The target is TusB, a sulfurtransferase complex subunit from Shewanella: MILHTIQTSPAKGNRLALCLRFMREQDSLLLLGDGINSLLSPQIKQQLSNTTLYLLQDDVNARGLANALMQYDMISYEDFVALTISHNKVINW

The starting binder is a nanobody: QVQLQESGGGLVQAGGSLRLSCAASGRTDSLAAVGWFRQAPGKEREFVAAVIWSSGSTYYADSVKGRFTISRDNAKNTVFLQMNSLKPEDTAVYYCAGKVLIIGRGSLINARYWGKGTQVTVSS

Here is the predicted structure of the unmutated complex.
């Protein structure tokens, strides 16, 4: 069970696409930093519809996207720490 | 570096209780959390419980929720696991683990430090 993290905007390459090809069914994805902006694309929203997905709340708030992204599971830094403990590995893309 | 030392393991009958202790030393100011993992023979190491250092928030695996309680000593870098209503399935080596998590710009420091483990054996 791997926790995948993405901090970069989709405009800066295919890190999300590569991540999704590598992910297994039990894995989780956390978007943080500029990775939050991925969810402004309808295509990427659809690609993530079957993914266990978390957003770092501080980074959503910093971008003014809390209302636009309210349907997603937002987590605190403390929840992020807990996820890194409950998963066997963490991969930062 | 963080060093972790477990104690309190042993043999107990099903339905009984044990209390594990984990003493943390070294660079304990960098810890984000301390927790417990366990490993039964032939199985992968699995999460049991954790406490977040700054807030005291606790997290549990579903298999132990309601039976185990994690806590920390307010005055020391010591974490306890109170294990009640023990079952033979709880038989394992229990490891204390320390977590460091630092979010950088374009980087992530995710480190885990392990103790040597303490054996818990629950007889039927």
């Amino acid at each position: 069970m791997i926790l995948h993290t993405i901090q970069t905007s989709p405009a800066k390459g295919n890190r999300l696409a590569l991540c999704l090809r590598f992910m297994r069914e039990q894995d989780s994805l956390l978007l943080l930093g500029d990775g939050i902006n991925s969810l402004l694309s309808p295509q990427i929203k659809q690609q993530l519809s079957n993914t266990t997905l978390y957003l770092l709340q501080d980074d959503v708030n910093a971008r003014g996207l809390a209302n636009a992204l309210m349907q997603y599971d937002m987590i605190s830094y403390e929840d992020f720490v807990a996820l890194t403990i409950s998963h066997n590995k963490v991969i930062n893309w | 570096q963080v060093q972790l030392q477990e104690s309190g393991g042993g043999l107990v009958q099903a339905g009984g209780s044990l209390r594990l202790s984990c003493a943390a030393s070294g660079r304990t100011d960098s810890l984000a959390a301390v927790g417990w993992f366990r490993q039964a023979p032939g199985k992968e190491r699995e999460f049991v419980a954790a406490v977040i250092w700054s807030s005291g928030s606790t997290y549990y695996a579903d298999s132990v929720k309601g039976r185990f309680t994690i806590s920390r000593d307010n005055a020391k870098n010591t974490v306890f696991l109170q294990m009640n209503s023990l079952k033979p399935e709880d038989t394992a080596v229990y490891y204390c683990a320390g977590k460091v998590l630092i979010i950088g710009r374009g980087s992530l420091i995710n480190a885990r430090y392990w103790g040597k483990g303490t054996q818990v054996t629950v007889s039927s």

The site centres on a target helix carrying Y77, E78, F80, V81, A82, T84 and I85, flanked by strand residues V90 and N92 and loop residues Q7 and L32. The nanobody meets it mainly through its CDR2 and CDR3 loops. Numbering is sequential along each chain, with no antibody scheme.

Each candidate mutates the parent, the best binder so far. All structures, and all gains, losses and ties in binding, are computed rather than measured.

## Candidate 1

G106D replaces a CDR3 glycine that grazes target Q7 and N92. How does this variant stack up against the parent?

Roughly level in predicted binding, so the parent stays. D106 still brushes target Q7, and binder G104 gains a backbone hydrogen bond to that residue, with no evident benefit.

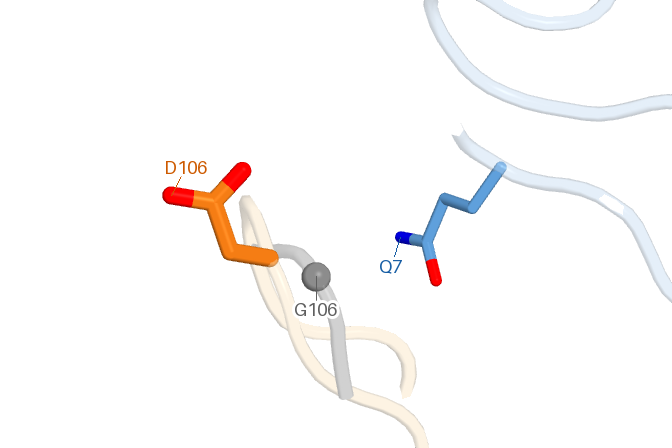
G106D is shown near target Q7, with the old residue gray, the new one orange and target residues blue. Dashes in these pictures mark polar contacts in a single prediction; the text follows the consensus of the predictions, so the two can differ.

## Candidate 2

A32I and I52E alter two residues resting on target V81, the second also on E78, while G106T replaces the glycine near target Q7. Is the set affinity-enhancing, affinity-reducing or neutral?

Strongly affinity-reducing in the prediction, with no reliable pose. Glutamate may be repelled by target E78, or isoleucine may crowd V81.

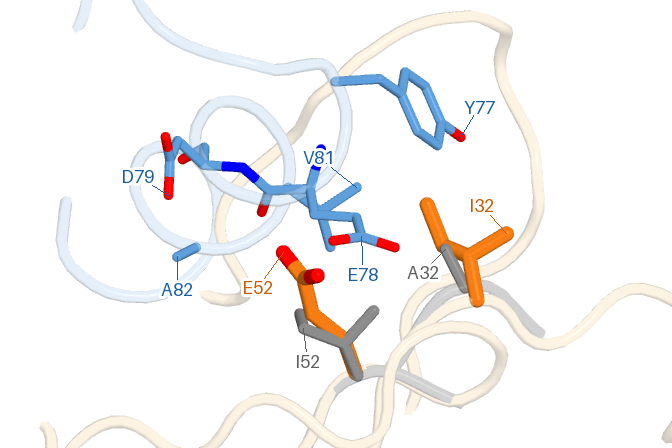
I52E and A32I are overlaid on the parent's pose near target E78 and V81.

## Candidate 3

S54N changes a serine with no steady contact, S55P one hydrogen-bonded to target E78, and L108A a leucine against target F80 and N92. Is binding lower or higher?

Predicted binding is far lower, and the pose is uncertain. Losing the hydroxyl or the leucine's nonpolar bulk could each be responsible.

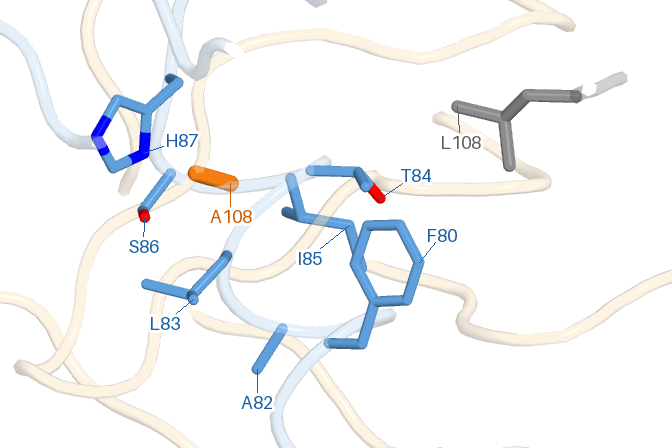
L108A is overlaid on the parent's pose near target F80 and T84.

## Candidate 4

S55G removes the hydroxyl bonded to target E78. L101F replaces a leucine lying among target Y77, F80, V81 and T84, and R112K an arginine bonded to the target backbone at T84, I85 and H87. How does this variant compare with the parent?

Far behind in modelled binding, with no dependable pose. Phenylalanine may fit the helix poorly, though lost hydrogen bonds could also matter.

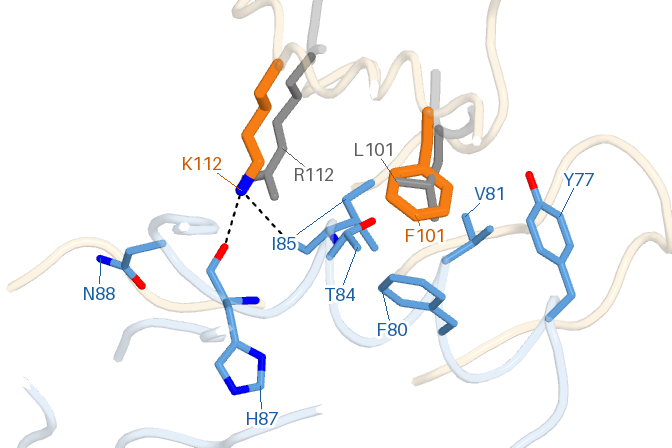
L101F and R112K appear with target Y77, F80, T84 and I85.

## Candidate 5

S107N changes a residue whose backbone bonds to target Q7, and N110Y one that leans on target V90. Does the pair enhance affinity, reduce it or leave it alone?

It sharply reduces predicted affinity. Both side chains grow, but without a trustworthy pose the contacts offer no explanation.

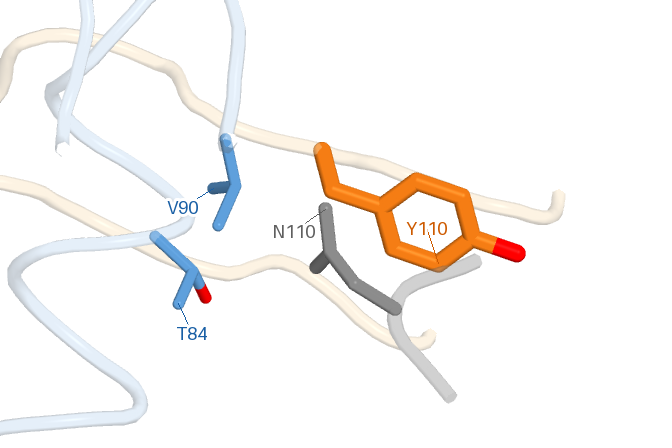
N110Y is overlaid on the parent's pose near target T84 and V90.

## Candidate 6

Y59N replaces a tyrosine that bonds to target D79 and covers A82, while N110L changes the contact with target V90. Does binding fall or rise?

Computed binding falls steeply, leaving the pose unresolved. Short, polar asparagine may cover target A82 poorly, but neither mutation is tested alone.

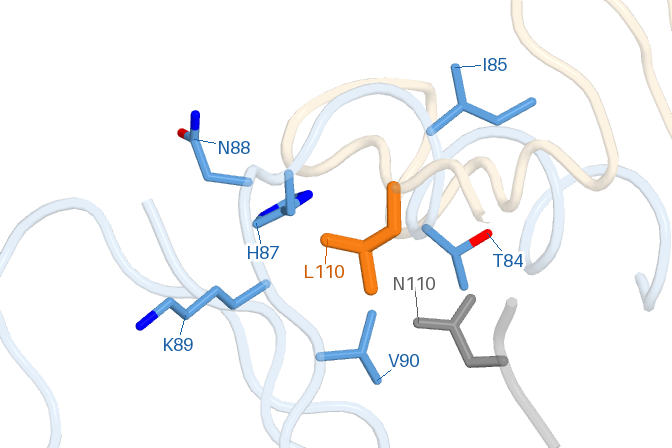
N110L is overlaid on the parent's pose near target T84 and V90.

## Candidate 7

Y59L replaces the tyrosine at target D79 and A82, and N110Y the asparagine at target V90. K99L replaces a lysine that bonds to target T84 and lies against T84 and I85. Where does this variant stand against the parent?

Ahead in predicted binding, and it becomes the parent. L59 keeps target A82, L99 meets target V81, T84 and I85, and Y110 spans target T84 and V90. Binder A33 and R45 gain contacts, while I103 loses target L32 and L108 loses target N92. Broader nonpolar packing plausibly outweighs the lost hydrogen bonds. N110Y also appears in candidate 5, so its companions seem to matter.

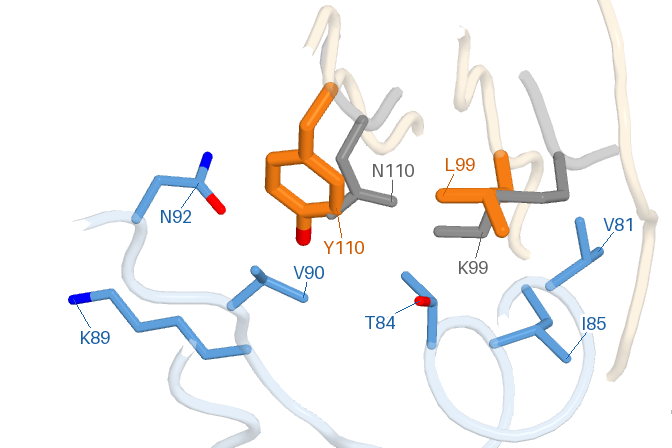
K99L and N110Y appear with target V81, T84, I85 and V90.

## Candidate 8

I52V shortens a side chain against target E78, V81 and A82, and I103L reshapes one against target Y77 and F80. Is the pair affinity-enhancing, affinity-reducing or neutral?

Heavily affinity-reducing, as computed, with no settled pose. Both mutations preserve nonpolar character, suggesting that exact shape matters at one or both positions.

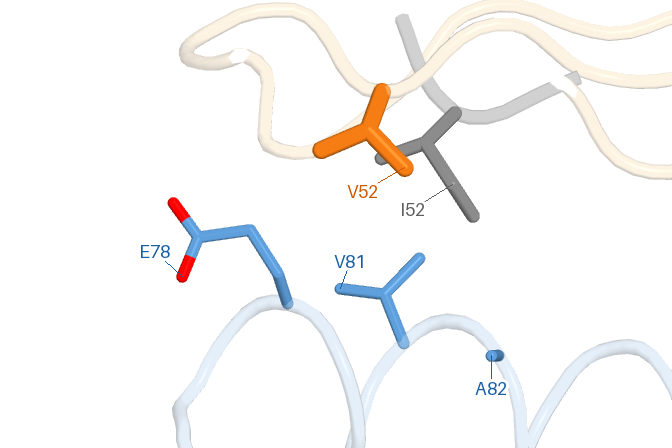
I52V appears with target E78, V81 and A82.

## Candidate 9

R105P replaces a CDR3 arginine with no lasting contact, and G106D the glycine brushing target Q7. Is binding lower or higher afterwards?

Predicted binding is higher, and both mutations carry forward. The new residues only skim target Q7, but binder G104 bonds to it, I103 regains target L32, and L108 regains target N92. Binder A33, R45 and F47 shed some contact. Since G106D alone is neutral in the starting design, proline may help by stiffening the loop, perhaps together with the aspartate.

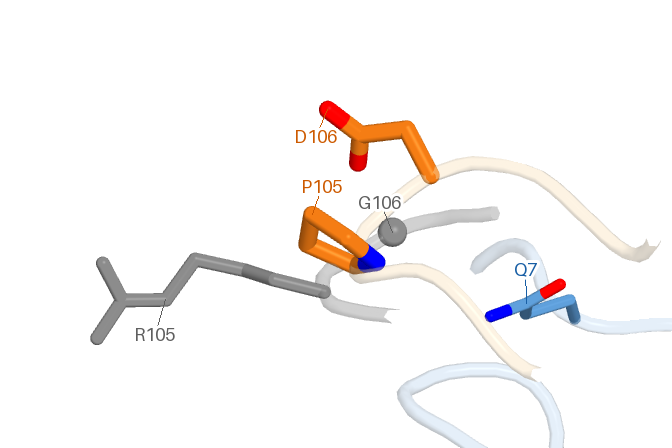
R105P and G106D appear with target Q7.

## Candidate 10

L99N puts an amide in place of the leucine resting on target I85. How does it stack up against the parent?

Far behind in predicted binding, with no credible pose. This lone mutation changes size little, suggesting that target I85 needs a nonpolar neighbour. The original lysine's long carbon chain may partly supply one.

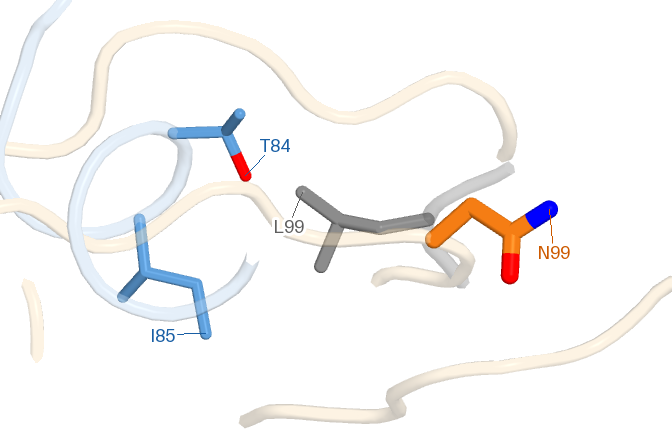
L99N is overlaid on the parent's pose near target T84 and I85.

## Candidate 11

S57D changes a serine now bonded to target E78, L99Q the leucine on target I85, and G104S the glycine whose backbone bonds to target Q7. How would you categorise the effect on affinity?

As a large predicted reduction, with the pose in doubt. Repulsion from target E78, polarity beside I85 and a strained binder loop are all possible causes.

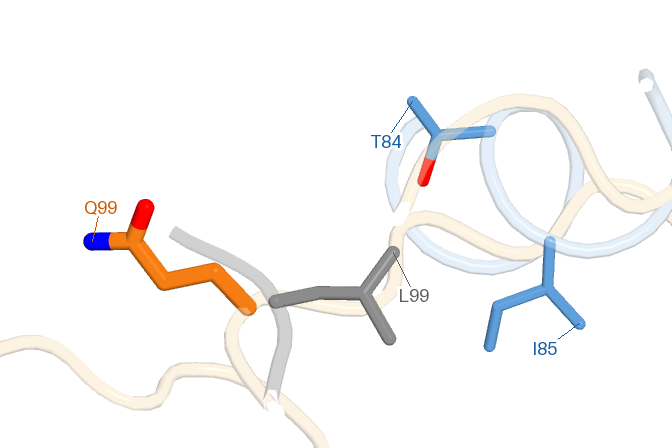
L99Q is overlaid on the parent's pose near target T84 and I85.

## Candidate 12

L101E replaces the leucine on target Y77, F80 and V81, D106Q the aspartate near target Q7, and L108Y the leucine on target F80 and N92. Does binding go down or up?

Modelled binding goes far down, and no clear pose emerges. Burying a charge or adding a bulky ring beside target F80 may disrupt the nonpolar patch.

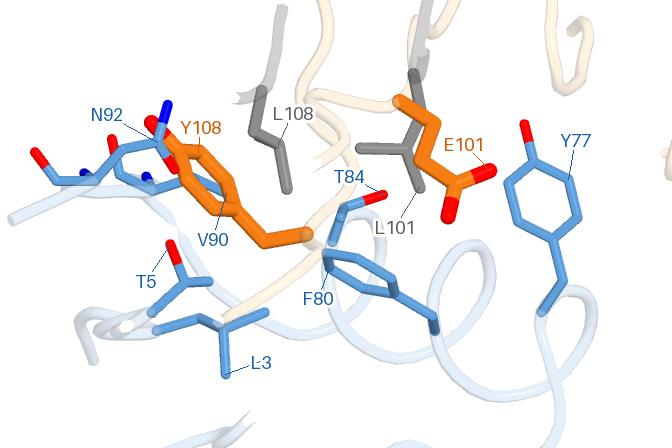
L101E and L108Y are overlaid on the parent's pose near target Y77, F80 and N92.

## Candidate 13

I52T alters the contact with target E78 and V81, S55G removes a hydroxyl bonded to E78, and L108I moves a side-chain branch beside target F80 and N92. How does this variant fare against the parent?

It is predicted to trail badly, with no reliable placement. A weaker CDR2 hold around target E78 is one possible cause, and a misfitting isoleucine another.

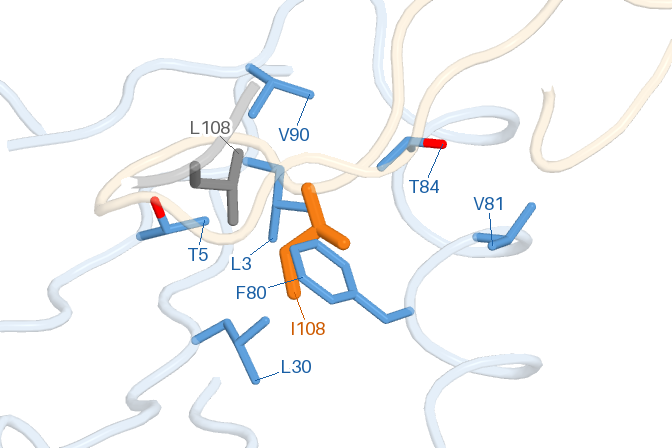
L108I is overlaid on the parent's pose near target F80 and V90.

## Candidate 14

R112Y replaces the arginine bonded to the target backbone at T84 and H87. Is it affinity-enhancing, affinity-reducing or neutral?

Affinity-enhancing in the prediction, and it is kept. Y112 gives up those bonds and only grazes target T84 and I85, while binder L99 regains contact with T84. Tyrosine may let that leucine settle, or cost less than a charged group to pull out of water.

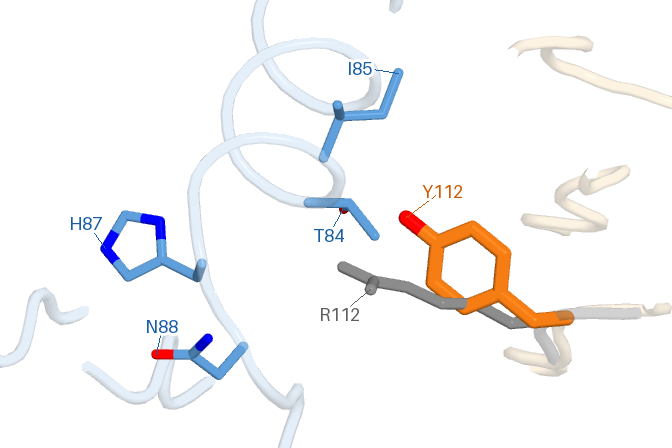
R112Y appears with target T84, I85, H87 and N88.

## Candidate 15

A32V enlarges the CDR1 alanine on target V81, and S107T a serine now just brushing target Q7 and N92. Is binding lower or higher?

Much lower, as computed. V32 adds contact with target Y77, and T107 keeps the same light touches, so the contacts do not explain the loss. Crowding at binder position 32 is possible.

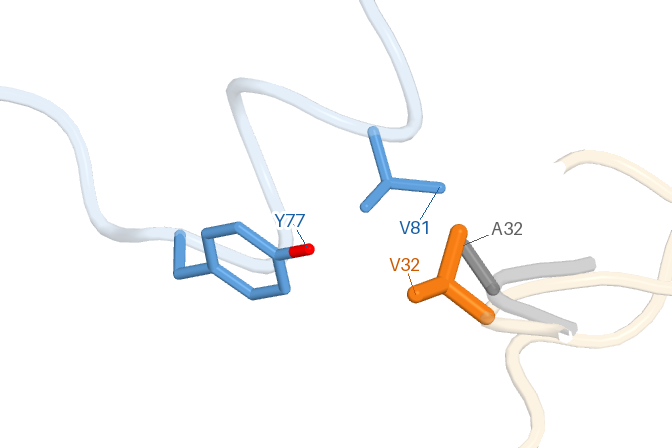
A32V appears with target Y77 and V81.

## Candidate 16

W53T in CDR2 and A111F in CDR3 change residues without steady target contact, while S107N changes the serine near target Q7 and N92. How does this variant compare with the parent?

Ahead in predicted binding, so all three carry forward. Contacts are essentially unchanged, and any effect on loop shape is conjecture. Binder N107 and Y110, unfavourable together in candidate 5, now coexist, which suggests that the surrounding sequence matters.

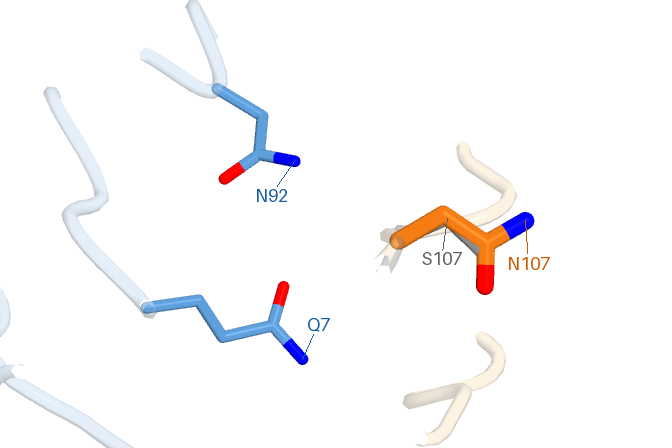
S107N appears with target Q7 and N92.

## Candidate 17

A33L enlarges an alanine skimming target V81 and I85, L99V shortens the leucine on target T84 and I85, and I103W replaces the isoleucine against target L32, Y77 and F80. Does the set enhance, reduce or preserve affinity?

It greatly reduces predicted affinity and gives no convincing pose. The larger residues may not fit, and valine may fall short of the helix.

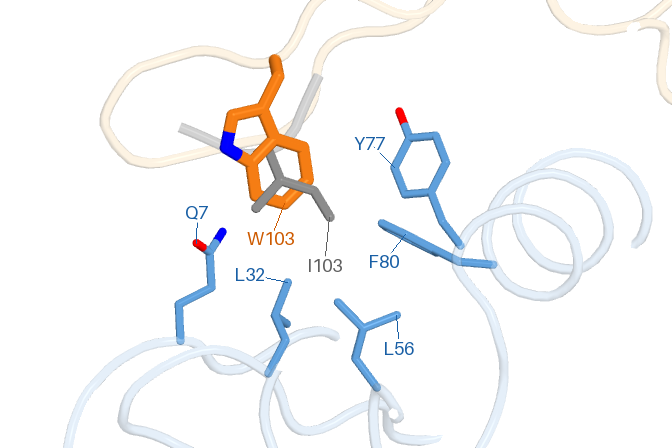
I103W appears with target L32, Y77 and F80.

## Candidate 18

L99W replaces the leucine on target T84 and I85, L101R the leucine on target F80 and V81, and Y112D the tyrosine grazing target T84 and I85. Is binding lower or higher?

Far lower in the prediction, with the pose undetermined. Extra bulk and new charges probably suit this largely nonpolar helix face poorly.

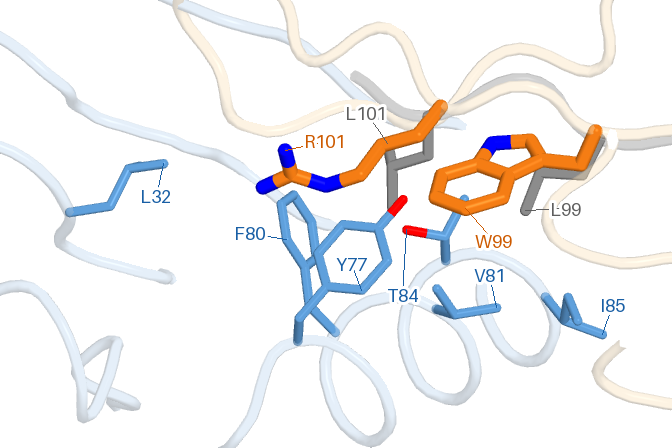
L99W and L101R are overlaid on the parent's pose near target F80, V81 and I85.

## What this target wants

Candidate 16 is the best overall and is predicted to bind far better than the start. It carries W53T, Y59L, K99L, R105P, G106D, S107N, N110Y, A111F and R112Y.

Its sequence is: QVQLQESGGGLVQAGGSLRLSCAASGRTDSLAAVGWFRQAPGKEREFVAAVITSSGSTLYADSVKGRFTISRDNAKNTVFLQMNSLKPEDTAVYYCAGLVLIIGPDNLIYFYYWGKGTQVTVSS

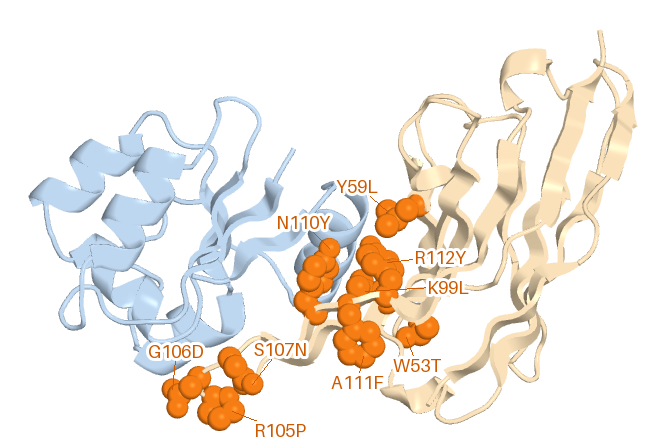
The final complex shows the target in pale blue and the binder in pale orange, with side chains that differ from the start as orange spheres.

The predictions favor closely fitted nonpolar side chains along the target helix. In CDR3, that means L99 on target T84 and I85, L101 on target F80 and V81, I103 on target L32, Y77 and F80, and L108 on target F80 and N92. Binder F47, I52, L59 and a small A32 cover target V81, A82 and I85, while aromatic Y110 reaches target V90.

At the edges, the favored design keeps hydrogen bonds from binder S55 and S57 to target E78, and from the backbones of binder L101 and G104 to target Y77 and Q7. The predictions also prefer the binder's P105 and D106 pair, and tyrosine over arginine at 112.

They disfavor a short polar residue at binder position 99 most directly. Combined mutations also suggest avoiding charge at 101, acidic residues near target E78, extra bulk at 32, and changes of shape at 52, 103 and 108.